Side-chain swaps in a minibinder against a Haloferax HIT hydrolase

The target is a histidine triad (HIT) hydrolase from Haloferax: MSDCIFCAIAAKDVHGRIVHETEHSLAFLDVNPLAPGHTLVVPKDHYARLDDLPEEISADLWRTVDELVPRVEDGVDADATNVGVNNGPAAGQEVEHVHVHIVPRFEGDGGSPIHAVGGTRPDLSDEEMDDIEAAISN

The starting binder is an 88-residue miniprotein: SRRAGRFTPEEERRLRRHRTTFFQLLYSLKRAESEEEAERHLEVLARMHSSPEQQRLFLKFAEFQRRQGKISEELYRRIERFIDRLQQ

In silico complex, binder last:
């Protein structure tokens, strides 16, 4: 909470390169960017995981992301973007405060697509797939 | 010293976990427009990294950034003096 850098940016206790702010969300540049225009979108209040977000906060967050994607692309003349969240330590979450990455992509930039974030691909049987489908479906 | 400019494997692991916070704090310190504002930002650092070990890691990170030309000698010395005060 008070020891979270994103909370400190939202409270204006430290500087951020803020590019957008709503009632519930804040967007600012990553100062160690993966690409020019790499932007983080965060809820102003502290929530560690996506499933911790109240409905109103989540709706504001994702609407803000949707609005910012074209602005980020246009602002840096990007050819595309990746949008993603490291949700939990196993996915590489460094700061335990929800942050959506908007990462600009450029033709020939040598980067990887989003589907490359996984490890070894599983070899799942039809039965295993059926079980997983049932488990995720209400 | 040469060792002060390099990170041990454990320090590198810890740095990776704190990279975002450390870069943001340095950026905030670079933007500070007054000594009072810089002091407030350094107090945020102290709250987030209260252990002497974490404070020394941030100082070592700042020294590395200074050697890379990313921050000024003056900013590095300000950080150093602040951390010295915290550990007295």
């Amino acid at each position: 909470m008070s020891d979270c850098i994103f909370c400190a940016i939202a409270a204006k206790d430290v500087h951020g390169r803020i590019v957008h702010e709503t009632e519930h969300s804040l967007a600012f540049l990553d100062v160690n960017p993966l690409a020019p225009g790499h932007t983080l979108v965060v809820p102003k209040d502290h929530y560690a995981r996506l499933d911790d977000l109240p409905e109103e906060i989540s709706a504001d967050l994702w609407r803000t992301v949707d609005e910012l994607v074209p602005r980020v692309e246009d602002g840096v003349d990007a050819d595309a973007t990746n949008v993603g969240v490291n949700n939990g330590p196993a996915a590489g979450q460094e700061v335990e405060h929800v942050h959506v990455h908007i990462v600009p992509r450029f033709e020939g930039d040598g980067g990887s697509p989003i589907h490359a974030v996984g490890g070894t691909r599983p070899d799942l049987s039809d039965e295993e797939m059926d079980d997983i489908e049932a488990a995720i479906s209400n | 010293s040469r060792r002060a400019g390099r990170f041990t494997p454990e320090e590198e692991r810890r740095l990776r976990r704190h990279r975002t916070t450390f870069f943001q704090l340095l950026y905030s310190l670079k933007r500070a427009e007054s000594e009072e504002e810089a002091e407030r930002h350094l107090e945020v650092l102290a709250r987030m990294h209260s252990s002497p070990e974490q404070q020394r890691l941030f100082l070592k990170f700042a020294e590395f950034q200074r050697r890379q030309g990313k921050i000024s000698e003056e900013l590095y010395r300000r950080i150093e003096r602040f951390i010295d005060r915290l550990q007295q």

The site centres on a hydrophobic patch of the target, where helical Ile5, Phe6 and Ile9 are joined by Val14, Val31 and Val95 from loops. The target's Asp13, His15, Arg17, Asn32 and Glu94 offer polar contacts. The binder meets this surface with residues 20 to 31 of its first helix and 37 to 48 of its second.

Nothing here is measured in a lab: a model predicts every structure, and its score for the interface decides each outcome. Each variant is built on and compared with the reference, the best design so far.

The first variant carries p.Phe23Lys, where the binder's phenylalanine rests against target Asn32. The swap is predicted to be neutral and is not kept. Lysine hydrogen-bonds to Asn32 and reaches target Val31, and binder Arg47 gains a salt bridge to target Asp13, while binder Tyr27 leaves Val31. New contacts need not add up to a better design.

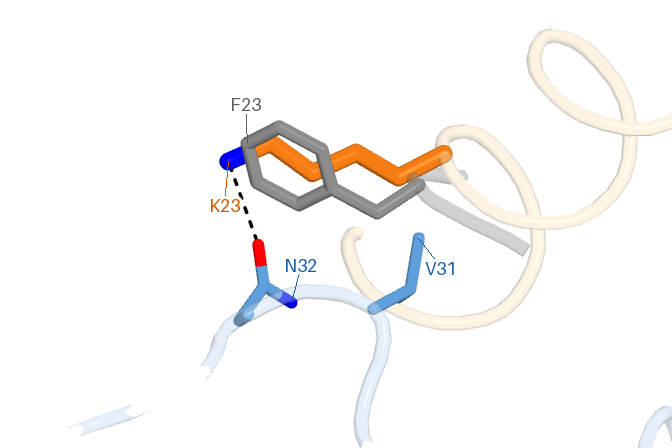
The p.Phe23Lys swap, with the old side chain in gray, the new one in orange, and target Val31 and Asn32 in blue. The close-ups each come from a single predicted structure, whose polar contacts are dashed; some don't hold up in repeat predictions, and the text doesn't count them.

Next, p.Tyr27Phe comes with p.Arg31Gly. Binder Tyr27 lies against target His15, Arg17 and Val31 and hydrogen-bonds to that arginine, while binder Arg31 touches His15. The pair is predicted to be tolerated, without gain, so the reference stands. Phenylalanine still meets target Arg17 and Val31, and glycine makes no lasting contact. Both the tyrosine hydroxyl and the side chain at position 31 appear dispensable.

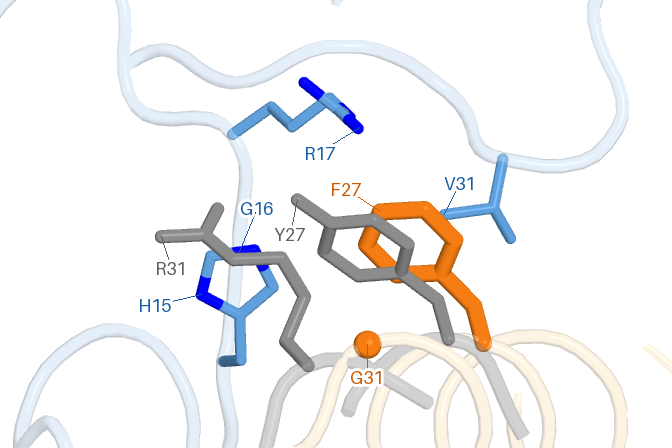
The p.Tyr27Phe and p.Arg31Gly swaps beside target His15, Gly16, Arg17 and Val31.

With p.Phe23Gln, an amide replaces the ring next to target Asn32. The variant is about level by the score and is set aside. Glutamine keeps the same contact, suggesting that this position has no particular need for an aromatic ring.

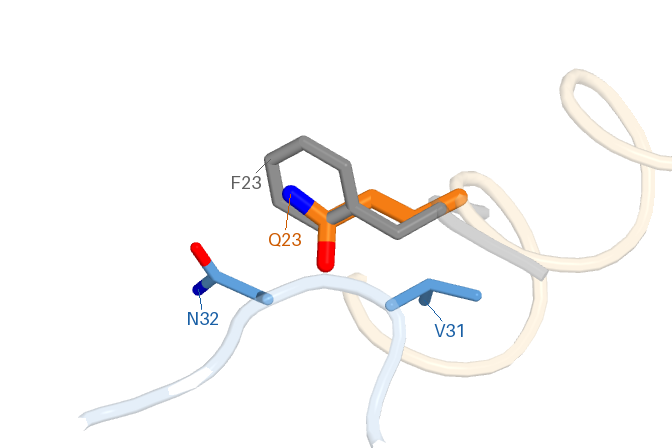
The p.Phe23Gln swap beside target Val31 and Asn32.

Another variant combines p.Arg17His and p.Gln24Arg. The binder's Arg17 only grazes target Glu94, whereas its Gln24 sits against target Ile5, Ile9 and Val31. The pair underperforms in silico and is dropped. The model cannot place this binder reliably. A long, charged side chain may suit the hydrophobic patch poorly, but the two effects cannot be separated.

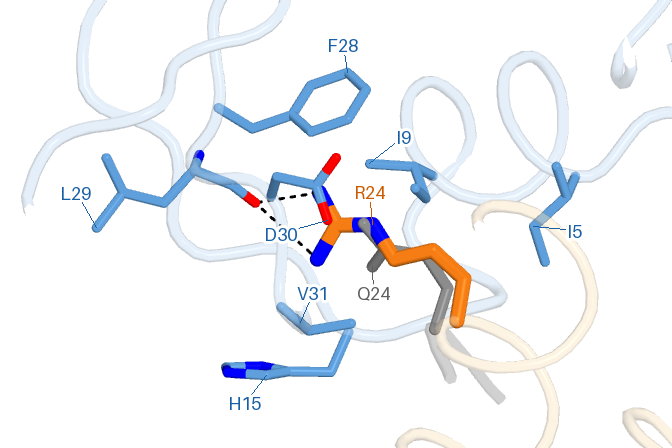
The p.Gln24Arg swap among target residues including Ile5, Ile9 and Val31.

The swaps p.Arg19Met and p.Leu26Ile also fall in the first helix, where Arg19 brushes target Asn32 and Glu94 and Leu26 has no persistent partner on the target. Together they are predicted to boost binding, and both enter the reference. The new residues remain just as peripheral, and binder Tyr27 loses its hydrogen bond to target Arg17. The contacts do not explain the gain.

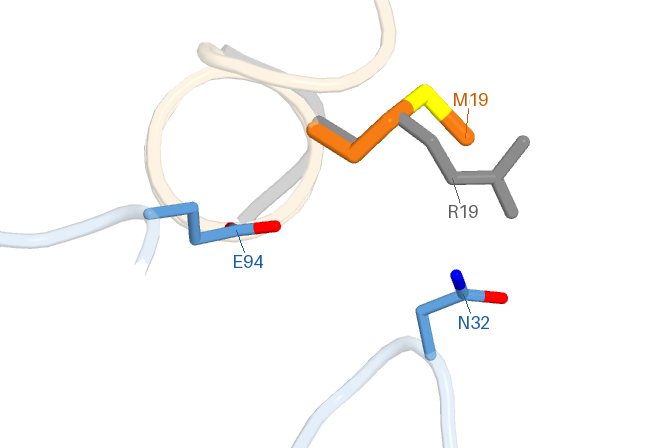
The p.Arg19Met swap near target Asn32 and Glu94.

In the second helix, p.Glu37Arg replaces a glutamate that hydrogen-bonds to target His15. It is predicted to be severely damaging and is discarded. No dependable complex emerges. Plausibly, the histidine needs a hydrogen-bond acceptor here, a role that the longer, positive arginine cannot fill.

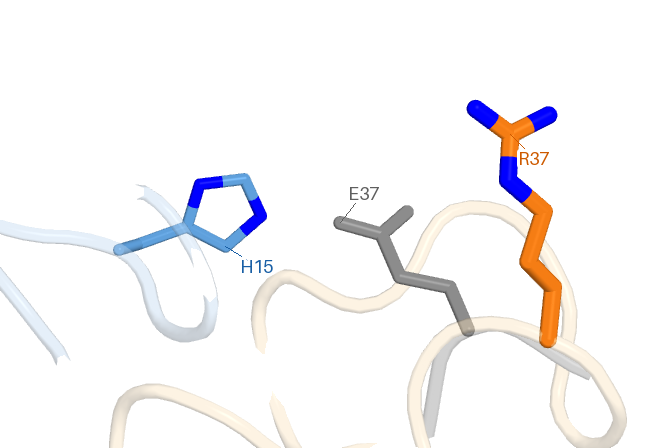
The p.Glu37Arg swap, overlaid on the reference pose, beside target His15.

Binder Leu25 leans on target Ile5, and p.Leu25Val shortens it. The result is inferior by the score, so leucine stays. Valine hardly reaches Ile5, and binder Thr20 loses its backbone hydrogen bond to target Glu94, although binder Tyr27 regains its bond to target Arg17. Looser hydrophobic packing is a likely cause.

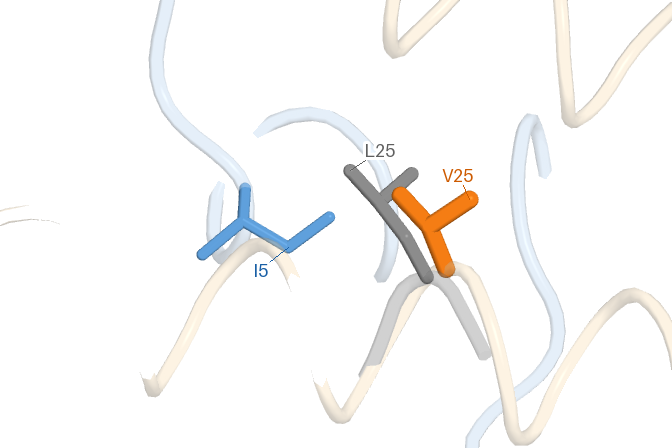
The p.Leu25Val swap beside target Ile5.

Now p.Arg17His is paired with p.Tyr27Gln. The binder's arginine skims target Glu94, and its tyrosine covers target His15, Gly16, Arg17 and Val31. This variant is predicted to diminish binding sharply and is rejected. Its placement is too uncertain for contacts to be read. Loss of the ring is a reasonable suspect, though the histidine may contribute.

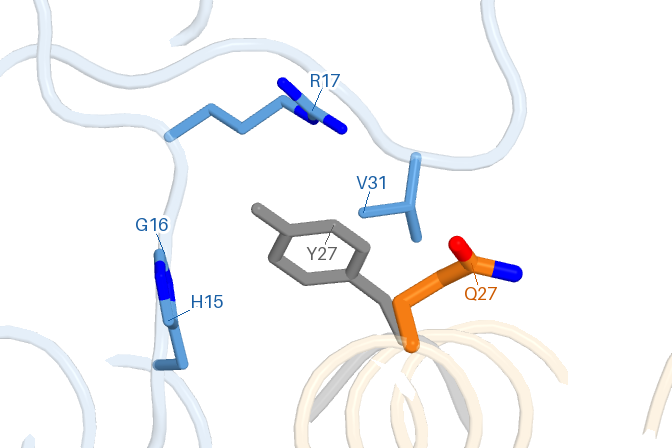
The p.Tyr27Gln swap with target His15, Gly16, Arg17 and Val31.

On its own, p.Tyr27Leu offers those same target residues a branched aliphatic side chain. It underperforms badly in silico, and tyrosine remains. The model again finds no convincing arrangement. Since phenylalanine is tolerated, this surface seems to call for a flat ring, beyond hydrophobicity alone.

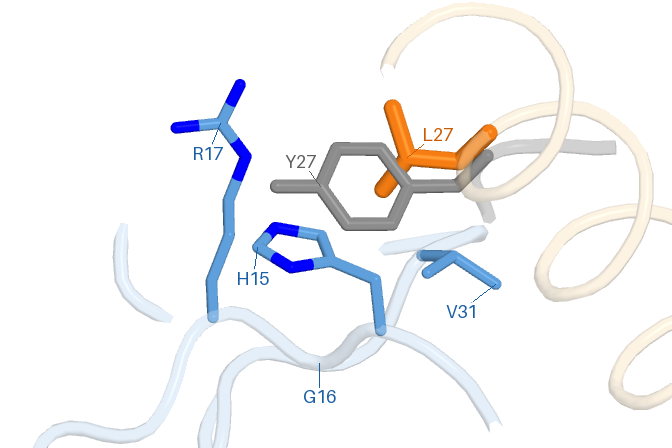
The p.Tyr27Leu swap with target His15, Gly16, Arg17 and Val31.

The following variant joins p.Thr21Arg, at a threonine touching target Ile5, to p.Tyr27Glu, at the ring over the target's His15 loop. The combination is predicted to be strongly deleterious and is abandoned. There is no trustworthy pose to inspect. Each swap puts a charge where a neutral residue was packed, so either could be responsible.

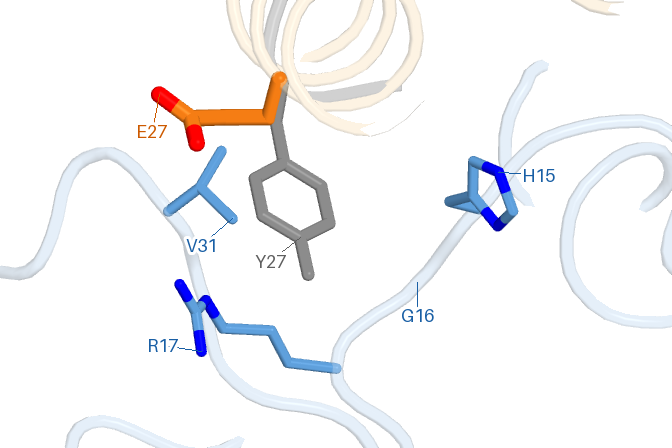
The p.Tyr27Glu swap, overlaid on the reference pose, with target His15, Gly16, Arg17 and Val31.

Then p.Phe23Lys returns alongside p.Met48Ile. Binder Phe23 contacts target Asn32, and Met48, in the binder's second helix, contacts target Asp3, Cys4 and Ile5. This variant outperforms the reference in silico and replaces it. Isoleucine keeps methionine's partners, while lysine adds target Val31 and a hydrogen bond to Asn32. Binder Gln24 gains a hydrogen bond to the target's His15 backbone, and binder Tyr27 leaves Val31. Lysine alone was neutral in an earlier background, which hints that the less flexible isoleucine, or the combination, matters.

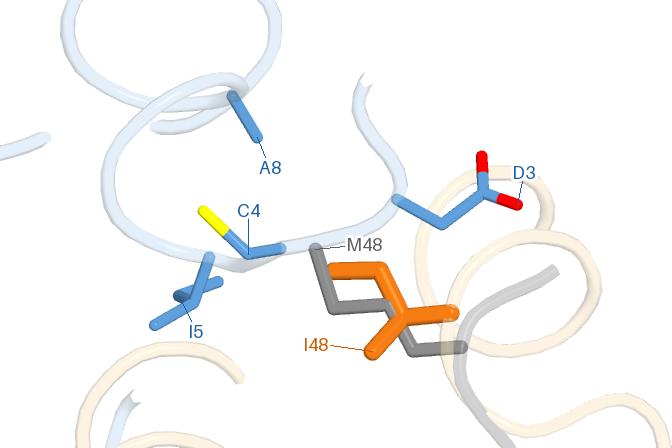
The p.Met48Ile swap beside target Asp3, Cys4, Ile5 and Ala8.

The swap p.Gln24Thr alters the glutamine that now bonds to the target's His15 backbone and touches its Ile5 and Ile9. It is predicted to be beneficial and is carried forward. Threonine retains both isoleucine contacts but gives up that bond, and backbone hydrogen bonds from binder Met19 and Thr20 to target Glu94 disappear too. A compact, methyl-bearing side chain may fit the hydrophobic patch well enough to outweigh these losses.

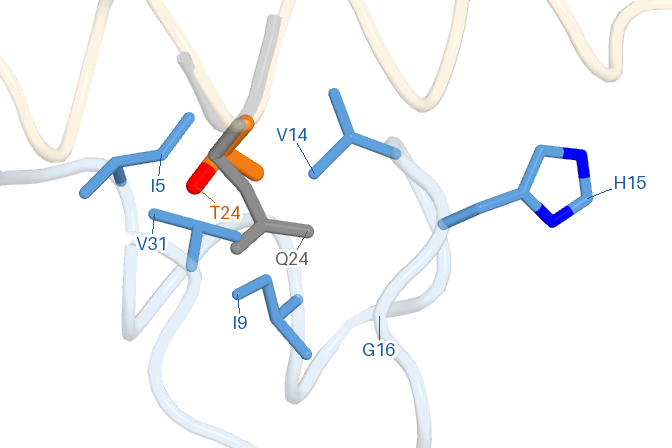
The p.Gln24Thr swap among target residues including Ile5, Ile9 and His15.

Larger residues arrive with p.Thr24Phe and p.Ser28Arg. Binder Thr24 faces target Ile5 and Ile9, while binder Ser28 nestles against target Val14 and His15, hydrogen-bonding to the latter's backbone. The variant is far inferior by the score and goes no further. The model cannot settle how it docks. Crowding at either position could hold the helix away from the target.

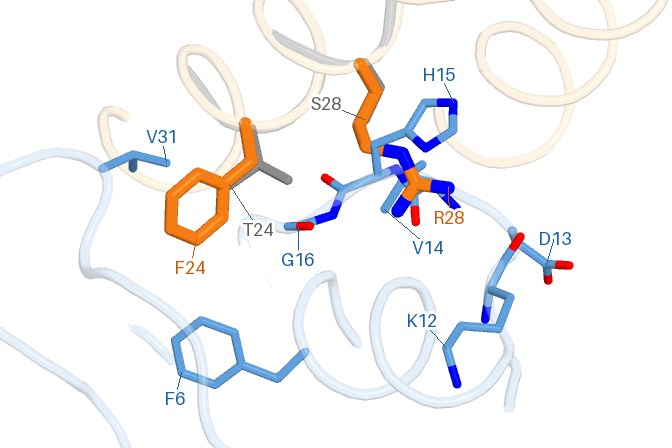
The p.Thr24Phe and p.Ser28Arg swaps, overlaid on the reference pose, near target residues including Phe6, Val14, His15 and Val31.

With p.Tyr27Met, a flexible chain replaces the ring on target His15, Gly16 and Arg17. This is predicted to diminish binding, and the reference is unchanged. Methionine makes only glancing contact with target Arg17, and binder Arg31 now lies close to that like charge. Lost ring packing probably accounts for the decline, perhaps with some repulsion.

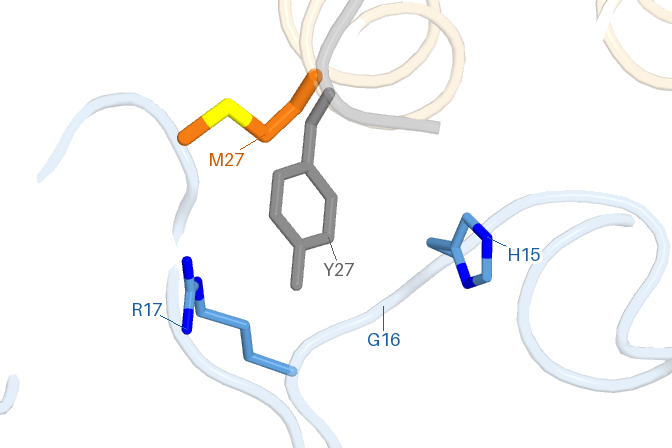
The p.Tyr27Met swap beside target His15, Gly16 and Arg17.

In another pairing, p.Met19Glu changes a residue that grazes target Asn32, and p.Ile48Met reverts one that touches target Cys4 and Ile5. The pair is predicted to be highly damaging, so neither is kept. Glutamate still only grazes Asn32, methionine adds target Asp3, and binder Leu25 loses contact with Ile5. Disturbed packing around Ile5 or a negative charge near target Glu94 might be to blame, but neither swap is tested alone.

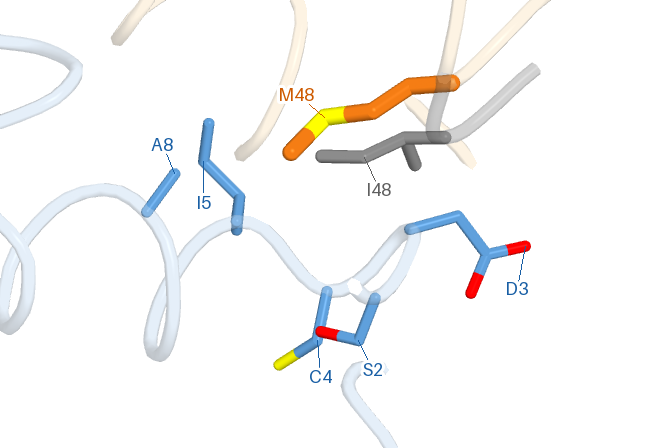
The p.Ile48Met swap near target residues including Asp3, Cys4 and Ile5.

The swap p.Arg17Lys changes a binder arginine in faint contact with target Glu94 and Glu96. It is predicted to be neutral, and arginine is retained. Lysine brushes only Glu94. Exchanging one positive residue for another at the rim probably alters little.

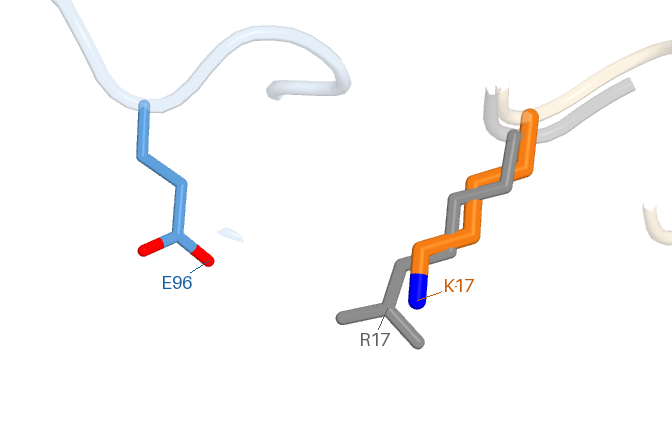
The p.Arg17Lys swap near target Glu96.

At binder Thr21, which rests on target Ile5, p.Thr21Ser removes a methyl group. The variant is superior by the score and becomes the reference. Serine still touches Ile5, and binder Arg47 gains a hydrogen bond to the backbone of target Ser2. The smaller residue may let the binder settle more comfortably against the target's N-terminal segment.

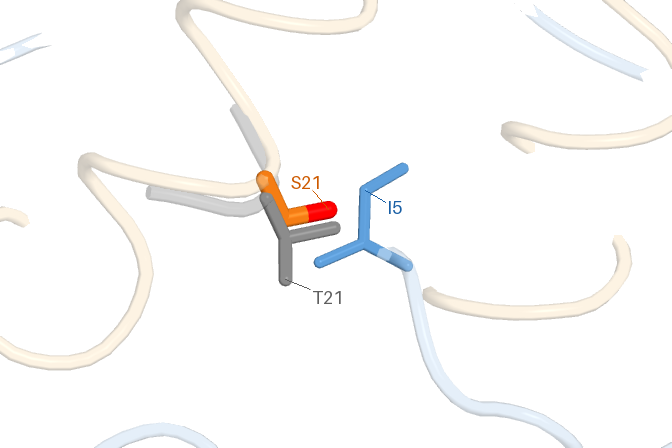
The p.Thr21Ser swap beside target Ile5.

That reference is the best design overall: SRRAGRFTPEEERRLRRHMTSFKTLIYSLKRAESEEEAERHLEVLARIHSSPEQQRLFLKFAEFQRRQGKISEELYRRIERFIDRLQQ

It carries p.Arg19Met, p.Thr21Ser, p.Phe23Lys, p.Gln24Thr, p.Leu26Ile and p.Met48Ile. It far outperforms the starting design in silico, and its interface is predicted with confidence.

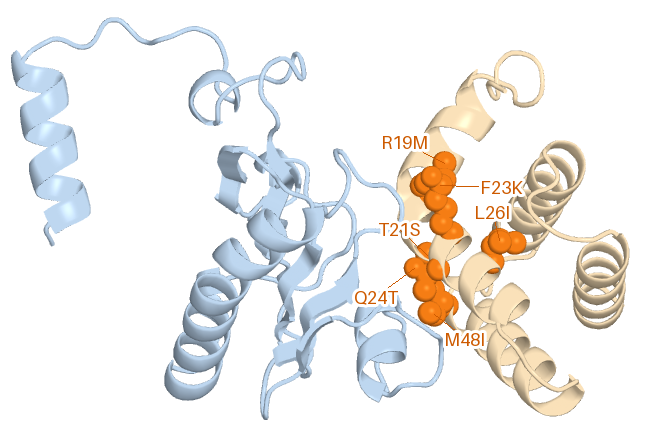
The final complex, with the target in pale blue, the binder in pale orange, and side chains that differ from the start as orange spheres.

For this target, the predictions favor a close fit around its Ile5, with small residues at binder positions 21 and 24, leucine over valine at 25, and isoleucine at 48, adopted together with Lys23. Along the target's His15 loop, they favor an aromatic ring at binder position 27 and keeping the hydrogen-bonding Ser28 and Glu37. Binder Thr20, His41, Val44 and Arg47 complete the interface but remain untested. Binder positions 17, 23 and 31 look more permissive, and Met19 with Ile26 is favored for reasons the contacts leave open. The predictions argue against a non-aromatic residue at 27 or a charge reversal at 37 and, less certainly because the swaps come in pairs, against bulky or charged residues at 21, 24 and 28 or an acidic one at 19.